The target is a predicted GNAT-family N-acyltransferase from Pedobacter antarcticus.

Target sequence: MEILQVNKARTKEELETVFAIRNQIFAGEQGSPAAMESSDDNDAVHYIALMDNNPCGACRWRKTEDGYKLEQFAVLPEFRNKRVGQALLAAALADIPQNSELIYLNAQADAVGLYARFGFAIEGDLFEEDGIQQYRMVKV

Starting minibinder: MTIVFVLSDYSLEEIKEKLRELGLDPDEHIIFDIDTGEVLYGPRRKEDYKLPVPFSEEDDDFFL

A model of the two together, with the target as the first chain:
């Protein structure tokens, strides 16, 4: 039996683990600087996923002028196809204030199906940022 | 907040024992069945933590 936990990452150690997971996926696997630590991390609510206490995924959301932006979803390769990404998304959505503000994200093209199952819809055309092809998606 | 998901068919007592082995207090968390999204156990205010369910076994290899 495996136990999947999703927690807010708050301590220095938890946040360092979040950033390490992001760096492994974006810089290490994709060759992209998209996961670099920035001032936006100070304004975000971070989540860490753990499988039997082993760190396996991360994401964040933050309040923006447009509403609430979900971003920086990363799952370590050895933990894929275990619903870690869905658990992260569910936990983040449960925490985001339920008001009239927009909830949105930029999805890598091969992740659109996941976000669509959670009620997000594509808004606009495919674009490229930091070498990654993406769609803007909004939750209505 | 800690959200706990369990994989496959285990008794609530087996789940609680595993949580204790991991250093988690079963009475302080909401425990969900990952296949159905149903609350298996948790504080009396479980209605505050409703998941968009069910989770799919389909591919969730993703990152932003």
């Amino acid at each position: 039996m495996e136990i999947l936990q999703v927690n807010k990452a708050r301590t220095k150690e938890e946040l360092e683990t979040v950033f390490a997971i992001r760096n492994q996926i974006f810089a290490g696997e994709q060759g992209s600087p998209a996961a670099m630590e920035s001032s936006d991390d100070n304004d975000a609510v971070h989540y860490i996923a753990l499988m039997d206490n082993n760190p396996c995924g991360a994401c964040r959301w933050r309040k923006t002028e447009d509403g609430y932006k979900l971003e920086q979803f990363a799952v370590l390769p050895e933990f894929r196809n275990k619903r870690v990404g869905q658990a992260l998304l569910a936990a983040a959505l449960a925490d985001i204030p339920q008001n009239s503000e927009l909830i949105y994200l930029n999805a890598q093209a091969d992740a659109v199906g996941l976000y669509a199952r959670f009620g997000f819809a594509i808004e606009g055309d495919l674009f490229e940022e930091d070498g990654i092809q993406q769609y803007r998606m909004v939750k209505v | 907040m800690t959200i706990v998901f369990v994989l496959s068919d285990y008794s609530l007592e087996e789940i609680k024992e595993k949580l204790r082995e991991l250093g988690l207090d079963p009475d302080e968390h909401i425990i969900f069945d990952i296949d159905t999204g149903e609350v298996l156990y948790g504080p009396r205010r479980k209605e505050d933590y409703k998941l968009p369910v069910p989770f799919s076994e389909e591919d969730d290899d993703f990152f932003l």

All structures and binding changes described here were computed by a model, not measured.

Trial 1 swapped the binder's isoleucine 34 to proline, phenylalanine 62 to leucine, phenylalanine 63 to aspartate and leucine 64 to isoleucine. Ile34 had touched target Arg83, while the other three, in the tail, lay against target residues including Phe26, Phe73 and Tyr115. The variant was a poorer predicted binder. It could not be placed reliably, leaving the cause unclear, and the start remained the working design.

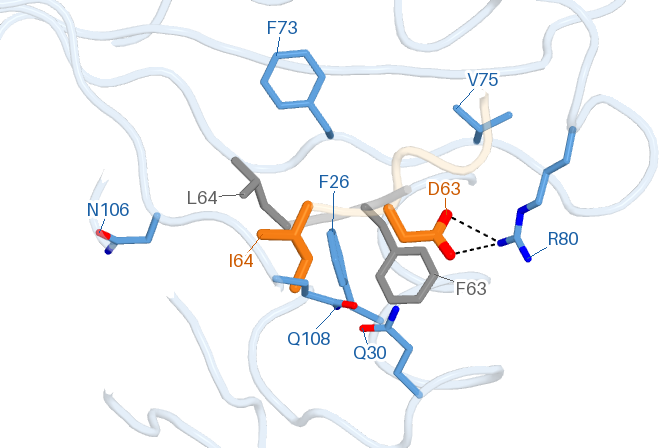
Leucine 64 to isoleucine and phenylalanine 63 to aspartate near target Phe26 and Phe73, with old side chains gray, new ones orange and target residues blue. The close-ups each come from a single predicted structure, whose polar contacts are dashed; a bond that most other predictions lack is treated as absent in the text.

Trial 2 changed leucine 24 to methionine, isoleucine 34 to glutamate and phenylalanine 62 to tyrosine. These loop residues had met target Gln5, Arg83 and a pocket around Phe73, respectively. The calculation disfavored the set. Glu34 formed a salt bridge with target Arg83, but Tyr62 kept only target Ala111, perhaps because its hydroxyl suited the pocket poorly.

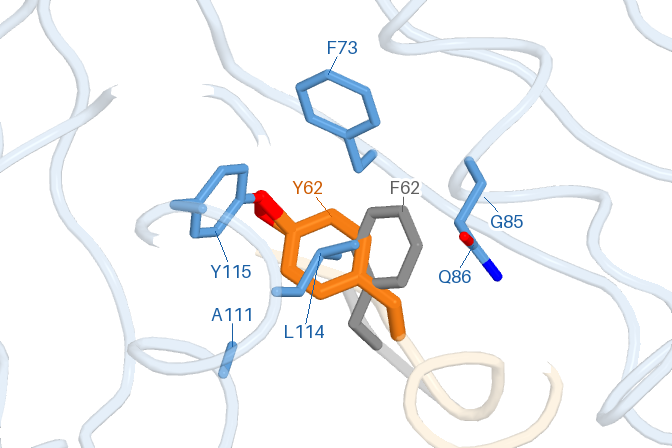
Phenylalanine 62 to tyrosine near target Phe73 and Ala111.

Trial 3 took threonine 2 to glutamine, isoleucine 3 to tryptophan, phenylalanine 5 to methionine and tyrosine 10 to methionine. Thr2 had hydrogen-bonded to target Asn7, Ile3 and Phe5 had paired their backbones with target Val6 and Leu4, and Tyr10 had touched target Met1. Weaker binding was predicted. No dependable pose emerged; tryptophan may have been too bulky for the paired strands.

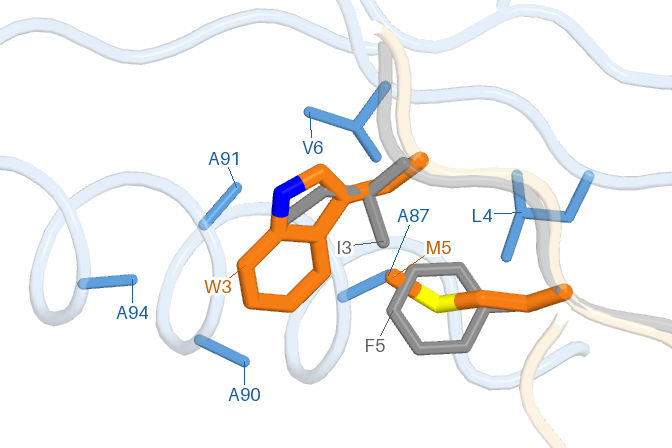
Isoleucine 3 to tryptophan and phenylalanine 5 to methionine near target Leu4, Val6 and Ala91.

In trial 4, leucine 7 went to glycine, isoleucine 34 to proline and phenylalanine 55 to leucine. Leu7 had grazed target Arg83, Ile34 had rested on it, and Phe55 had stretched from it to target Ala90 and Phe118. The swaps were predicted to be deleterious. Leu55 fell short of the latter two, and the flexibility of glycine or rigidity of proline may have unsettled the loops.

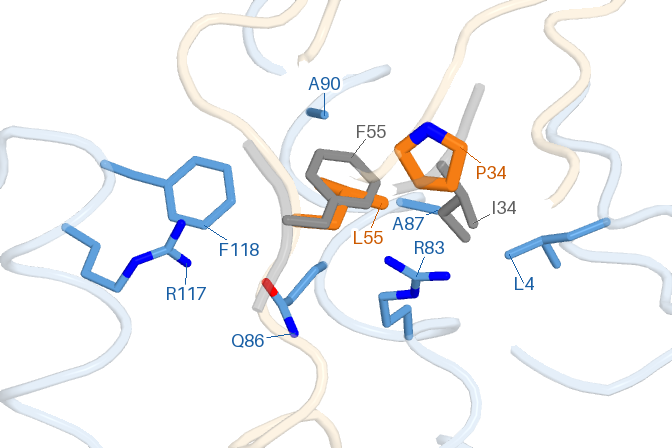
Phenylalanine 55 to leucine and isoleucine 34 to proline around target Arg83 and Phe118.

Trial 5 swapped glutamate 14 to methionine, leucine 24 to isoleucine and phenylalanine 62 to leucine. The originals had brushed target Met1, touched target Gln5 and filled the target's Phe73 pocket. This variant was expected to bind more weakly. Leu62 moved to target Val75, and binder Phe63 lost target Phe26 and Gln30, although a shifted tail need not explain the result.

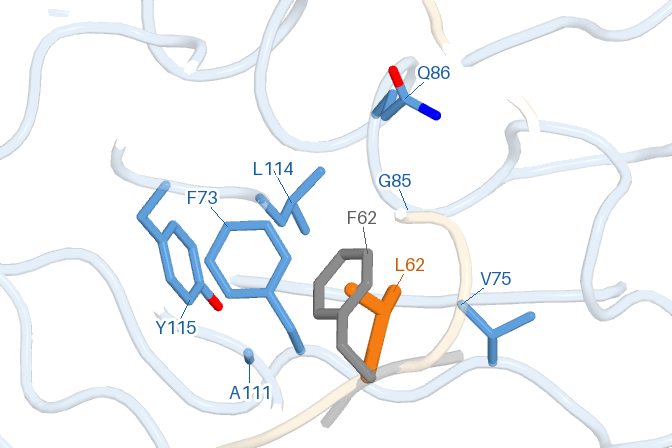
Phenylalanine 62 to leucine near target Phe73 and Val75.

Trial 6 changed isoleucine 3 to methionine, valine 4 to glutamate and leucine 22 to isoleucine. Ile3 had lain on target Ala91, Val4 had skimmed the target's first strand, and helical Leu22 had met target Ile3, Asp52 and Asn53. The calculation disfavored them. The pose was uncertain, but losing two beta-branched residues, which suit strands, may have weakened the pairing.

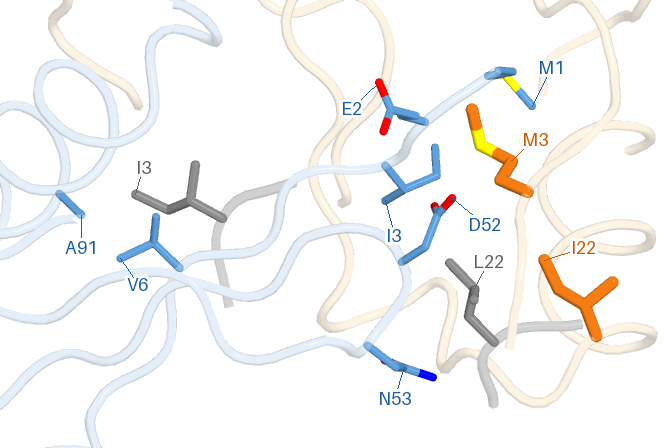
Isoleucine 3 to methionine and leucine 22 to isoleucine, overlaid on the earlier pose near target Ile3, Asp52 and Ala91.

Trial 7 took leucine 7 to alanine, lysine 16 to leucine and phenylalanine 55 to leucine. Leu7 had grazed target Arg83, helical Lys16 had no lasting contact, and Phe55 had reached target Ala90 and Phe118. The set was predicted to be neutral and was not kept. Leu55 again lost that reach, suggesting that trial 4 suffered more from its glycine or proline.

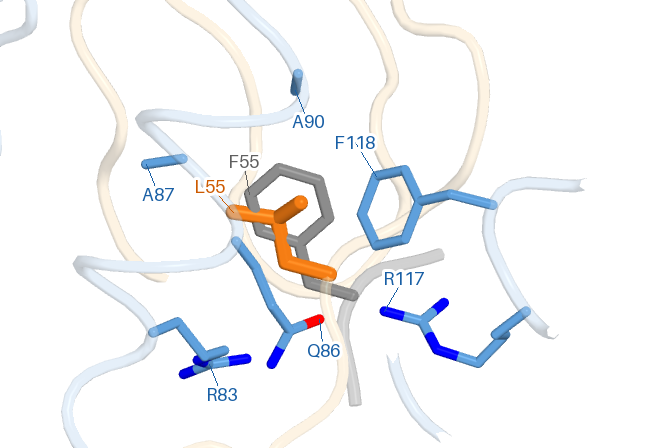
Phenylalanine 55 to leucine near target Ala87, Ala90 and Phe118.

Trial 8 swapped threonine 2 to proline, leucine 7 to valine, leucine 24 to valine and phenylalanine 62 to glutamate. Their target partners had been Asn7, Arg83 (faintly), Gln5 and the Phe73 pocket. Predicted binding was essentially unchanged, and the working design stayed. Pro2 lost the hydrogen bond and Glu62 moved to target Arg80, so neither that bond nor the buried ring appeared essential.

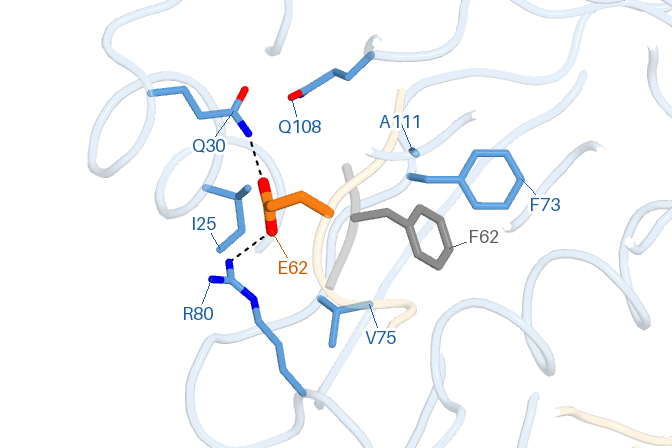
Phenylalanine 62 to glutamate near target Phe73 and Arg80.

In trial 9, isoleucine 34 became phenylalanine, glutamate 58 became leucine and aspartate 60 became asparagine. Ile34 had touched target Arg83, Glu58 had brushed target Gln86, and Asp60 had hydrogen-bonded to the target backbone from Arg83 to Gly85. A poorer predicted binder resulted. Asn60 shifted toward target Asn81, and binder Glu57 lost its salt bridge to target Arg83. Removing negative charge probably suited this basic helix start poorly.

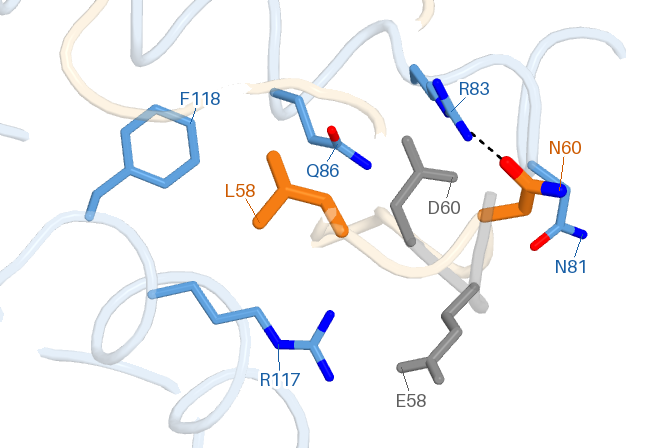
Aspartate 60 to asparagine and glutamate 58 to leucine near target Asn81 and Arg83, with the old binder overlaid on the new pose.

Trial 10 changed isoleucine 3 to valine, serine 56 to tyrosine and phenylalanine 62 to tyrosine. Ile3 had met target Val6 and Ala91, Ser56 had made backbone hydrogen bonds with target Arg83 and Gln86, and Phe62 had occupied the pocket. The combination was predicted to be deleterious. Val3 kept its contacts, while Tyr56 traded target Arg83 for Arg117 and Tyr62 only grazed target Ala111, so the tyrosines seemed the likelier cause.

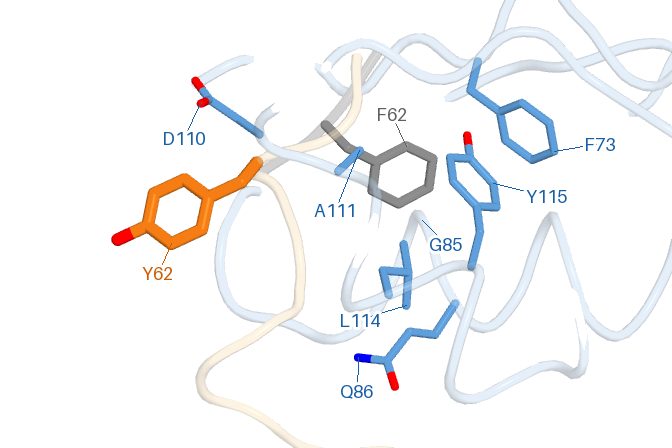
Phenylalanine 62 to tyrosine beside target Ala111 and Tyr115.

Trial 11 took aspartate 35 to glutamate, phenylalanine 55 to tyrosine and aspartate 61 to arginine. Asp35 had formed a salt bridge with target Arg83, Phe55 had covered target Ala87 and Ala90, and Asp61 had touched target Arg80. The variant was expected to be a weaker binder. Glu35 kept the bridge, but Tyr55 retained only target Arg83, and Arg61 left target Arg80, plausibly through charge repulsion.

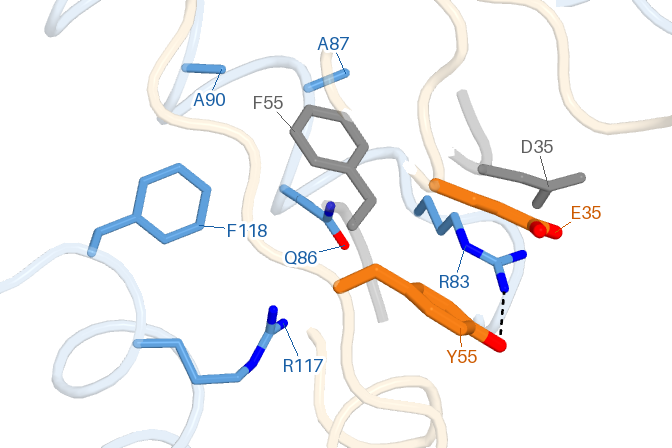
Phenylalanine 55 to tyrosine and aspartate 35 to glutamate around target Arg83 and Ala87.

Trial 12 swapped threonine 2 to isoleucine, isoleucine 3 to valine, phenylalanine 5 to leucine and isoleucine 34 to leucine. The strand residues had bonded to target Asn7, Val6 and Leu4, and Ile34 had touched target Arg83. The calculation disfavored this set. Ile2 took over the pairing with target Val6, while Val3 and Leu5 made only glancing contacts, suggesting that the strand had slipped out of register.

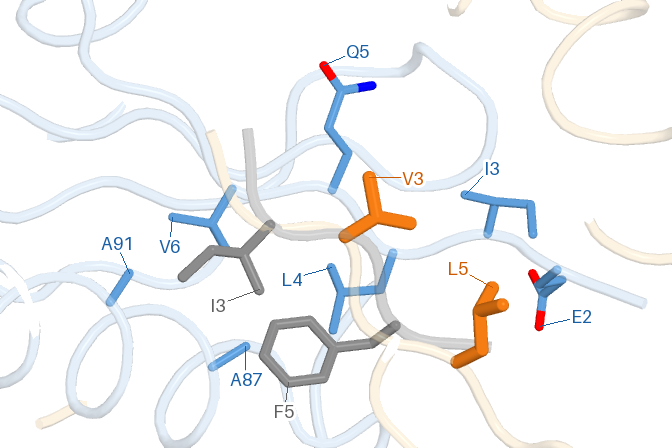
Phenylalanine 5 to leucine and isoleucine 3 to valine along target Glu2 to Val6.

Trial 13 changed leucine 7 to tyrosine, lysine 18 to arginine and phenylalanine 62 to glutamate. Leu7 had grazed target Arg83, helical Lys18 had met target Met1, Ile3 and Asp52, and Phe62 had filled the pocket. The swaps were predicted to be beneficial and entered the working design. Tyr7 reached target Glu2, Leu4 and Met51 and hydrogen-bonded to the Lys82 backbone. Arg18 kept the Asp52 salt bridge and added a bond to the target's Met1 backbone. Glu62 had no stable partner, so the longer reach of the other two probably mattered more.

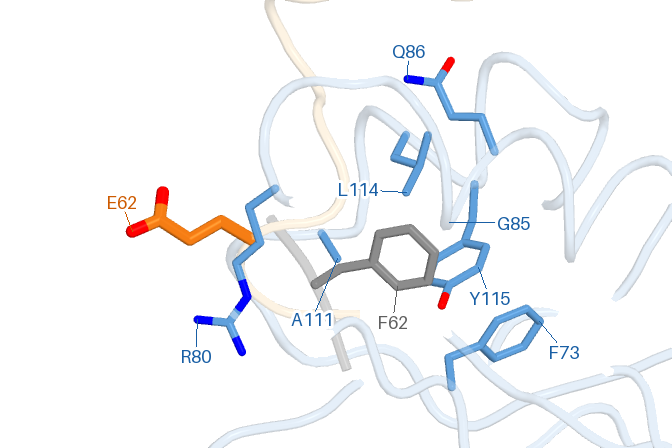
Phenylalanine 62 to glutamate near target Phe73 and Arg80.

Trial 14 took threonine 2 to isoleucine, valine 4 to isoleucine and phenylalanine 32 to isoleucine. Thr2 had touched target Gln5 and Asn7, Val4 had skimmed the target strand, and Phe32, in the binder's second strand, had no lasting contact. This better predicted binder became the working design. Ile2 lay on target Asn7, Ile4 gained target Gln5, and binder Phe5 gained target Val6. Larger beta-branched side chains may have tightened the strand pairing.

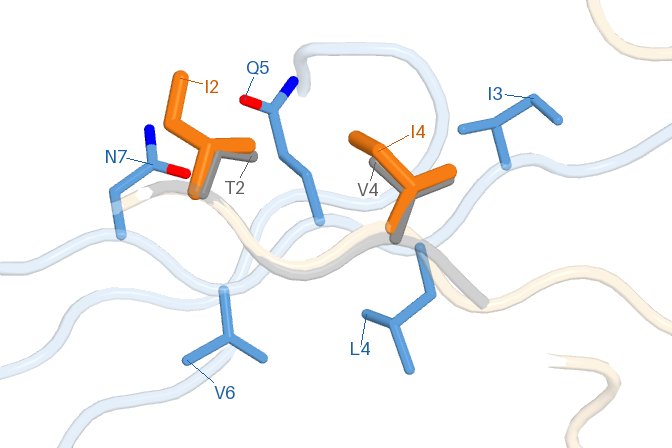
Threonine 2 to isoleucine and valine 4 to isoleucine beside target Gln5 and Asn7.

In trial 15, isoleucine 34 went to methionine, glycine 42 to isoleucine, lysine 46 to tyrosine and proline 52 to isoleucine. Of these loop residues, Ile34 had touched target Arg83 and Pro52 target Ala90 and Phe118; the others had no steady partner. The calculation favored the set, and all four were carried forward. Met34 added target Ala87 and a backbone hydrogen bond with Arg83, while Ile52 kept target Phe118. Methionine's flexible reach may have helped, though no swap was tested alone.

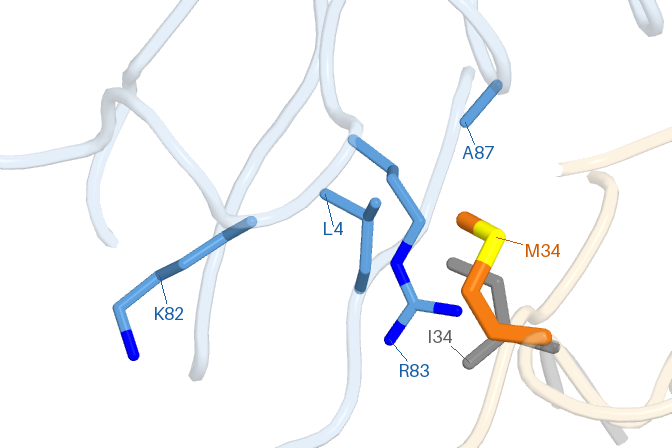
Isoleucine 34 to methionine near target Arg83 and Ala87.

Trial 16 swapped phenylalanine 5 to arginine, tyrosine 49 to phenylalanine and glutamate 57 to asparagine. Phe5 had covered target Leu4, Val6 and Ala87, Tyr49 had touched target Ala94, and Glu57 had formed a salt bridge with target Arg83. Far weaker binding was predicted. Arg5 paired with target Glu2 close to the like-charged Arg83, the strand changed register, and Asn57 lost the bridge. A charge was probably ill suited to Phe5's hydrophobic site.

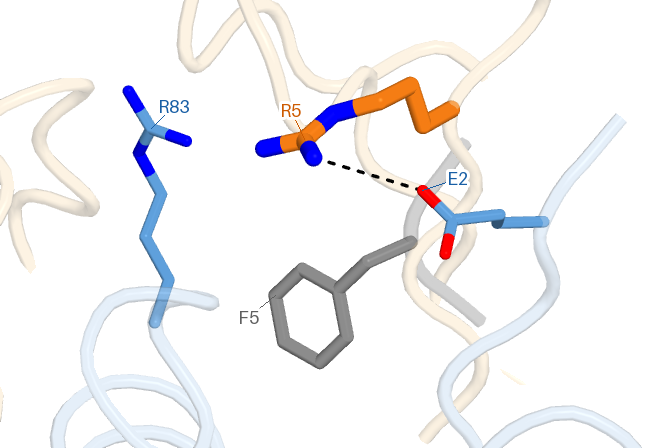
Phenylalanine 5 to arginine near target Glu2 and Arg83, with the old binder overlaid on the new pose.

Trial 17 changed isoleucine 4 to alanine, tyrosine 10 to proline and isoleucine 15 to leucine. Ile4 had rested on target Gln5, and the other two on target Met1. The swaps were predicted to be strongly deleterious. Ala4 and Leu15 made only faint contacts, while Pro10 still touched target Met1. Alanine's weaker strand preference, or proline's constraint, may have disturbed the binder's fold.

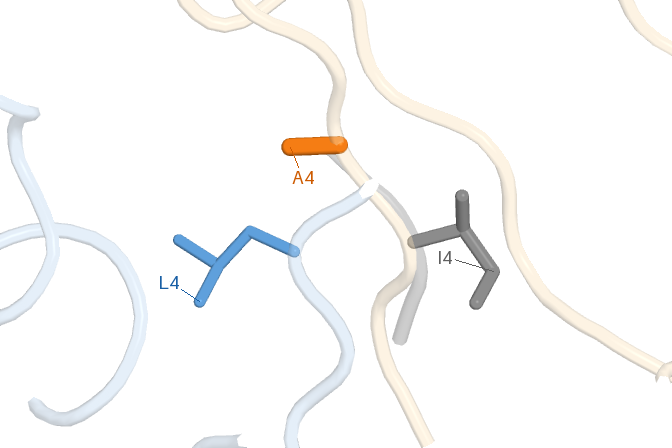
Isoleucine 4 to alanine near target Leu4, with the old binder overlaid on the new pose.

Trial 18 took tyrosine 49 to leucine, valine 53 to leucine and aspartate 59 to glutamate. These loop residues had touched target Ala94, brushed target Ala90 and formed a salt bridge with target Arg117, respectively. The predicted effect was neutral, and the swaps were dropped. All those contacts survived, probably because each replacement was chemically similar enough.

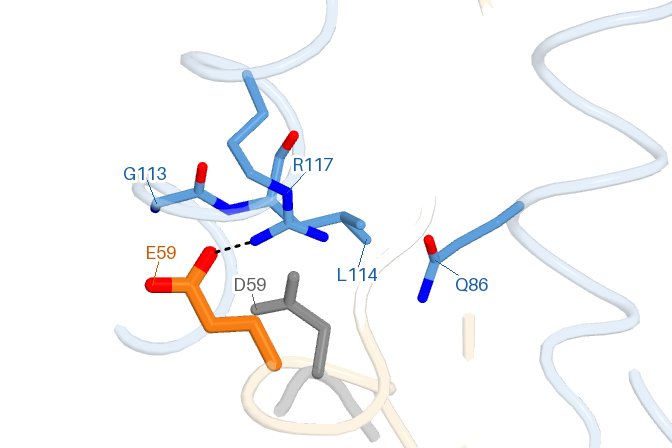
Aspartate 59 to glutamate near target Leu114 and Arg117.

Trial 19 swapped phenylalanine 5 to tyrosine, serine 56 to proline, glutamate 62 to alanine and leucine 64 to lysine. Their target partners had been Leu4, Val6 and Ala87; Gln86; Arg80 (faintly); and Phe73 and Gly85. The variant was a poorer predicted binder. Tyr5 kept its contacts, but Pro56 lost the bond to target Gln86 and Lys64 moved to target Phe26 and Gln30, suggesting that the trouble lay in the tail.

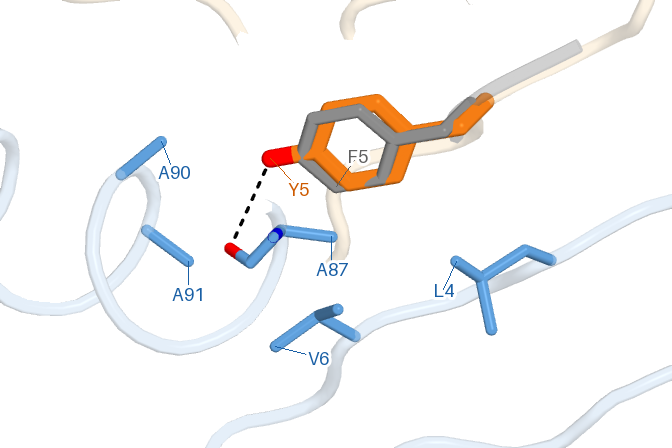
Phenylalanine 5 to tyrosine near target Leu4, Val6 and Ala87.

The best design came from trial 15 and carried the swaps of trials 13, 14 and 15. It had a confidently modelled interface and was a far better predicted binder than the start.

Final sequence: MIIIFVYSDYSLEEIKERLRELGLDPDEHIIIDMDTGEVLYIPRRYEDYKLIVPFSEEDDDEFL

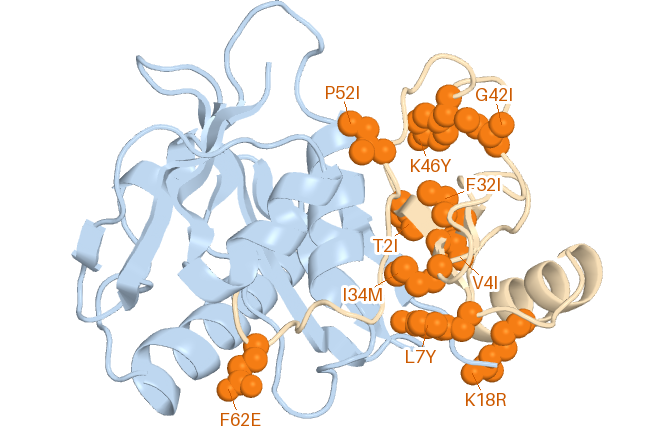
The final complex, with the target pale blue, the binder pale orange and side chains that differ from the start as orange spheres.

The predictions favored a binder strand paired with target Leu4 to Lys8, with isoleucine at binder positions 2 to 4 and phenylalanine at 5. Around it, they favored Tyr7 reaching target Met51 and Lys82, Arg18 bridging to target Asp52, and Met34 against target Arg83 and Ala87, although these gains came in groups. Binder acids at 35, 57, 59 and 61 served the basic surface of target Arg80, Arg83 and Arg117, while hydrophobic residues at 52, 55 and 64 covered target Phe118 and Phe73. An aromatic ring at binder position 62 appeared dispensable. The calculation disfavored variants that put charge or alanine into the first strand, replaced Ile3 or Phe5, or removed the acids facing the target's arginines.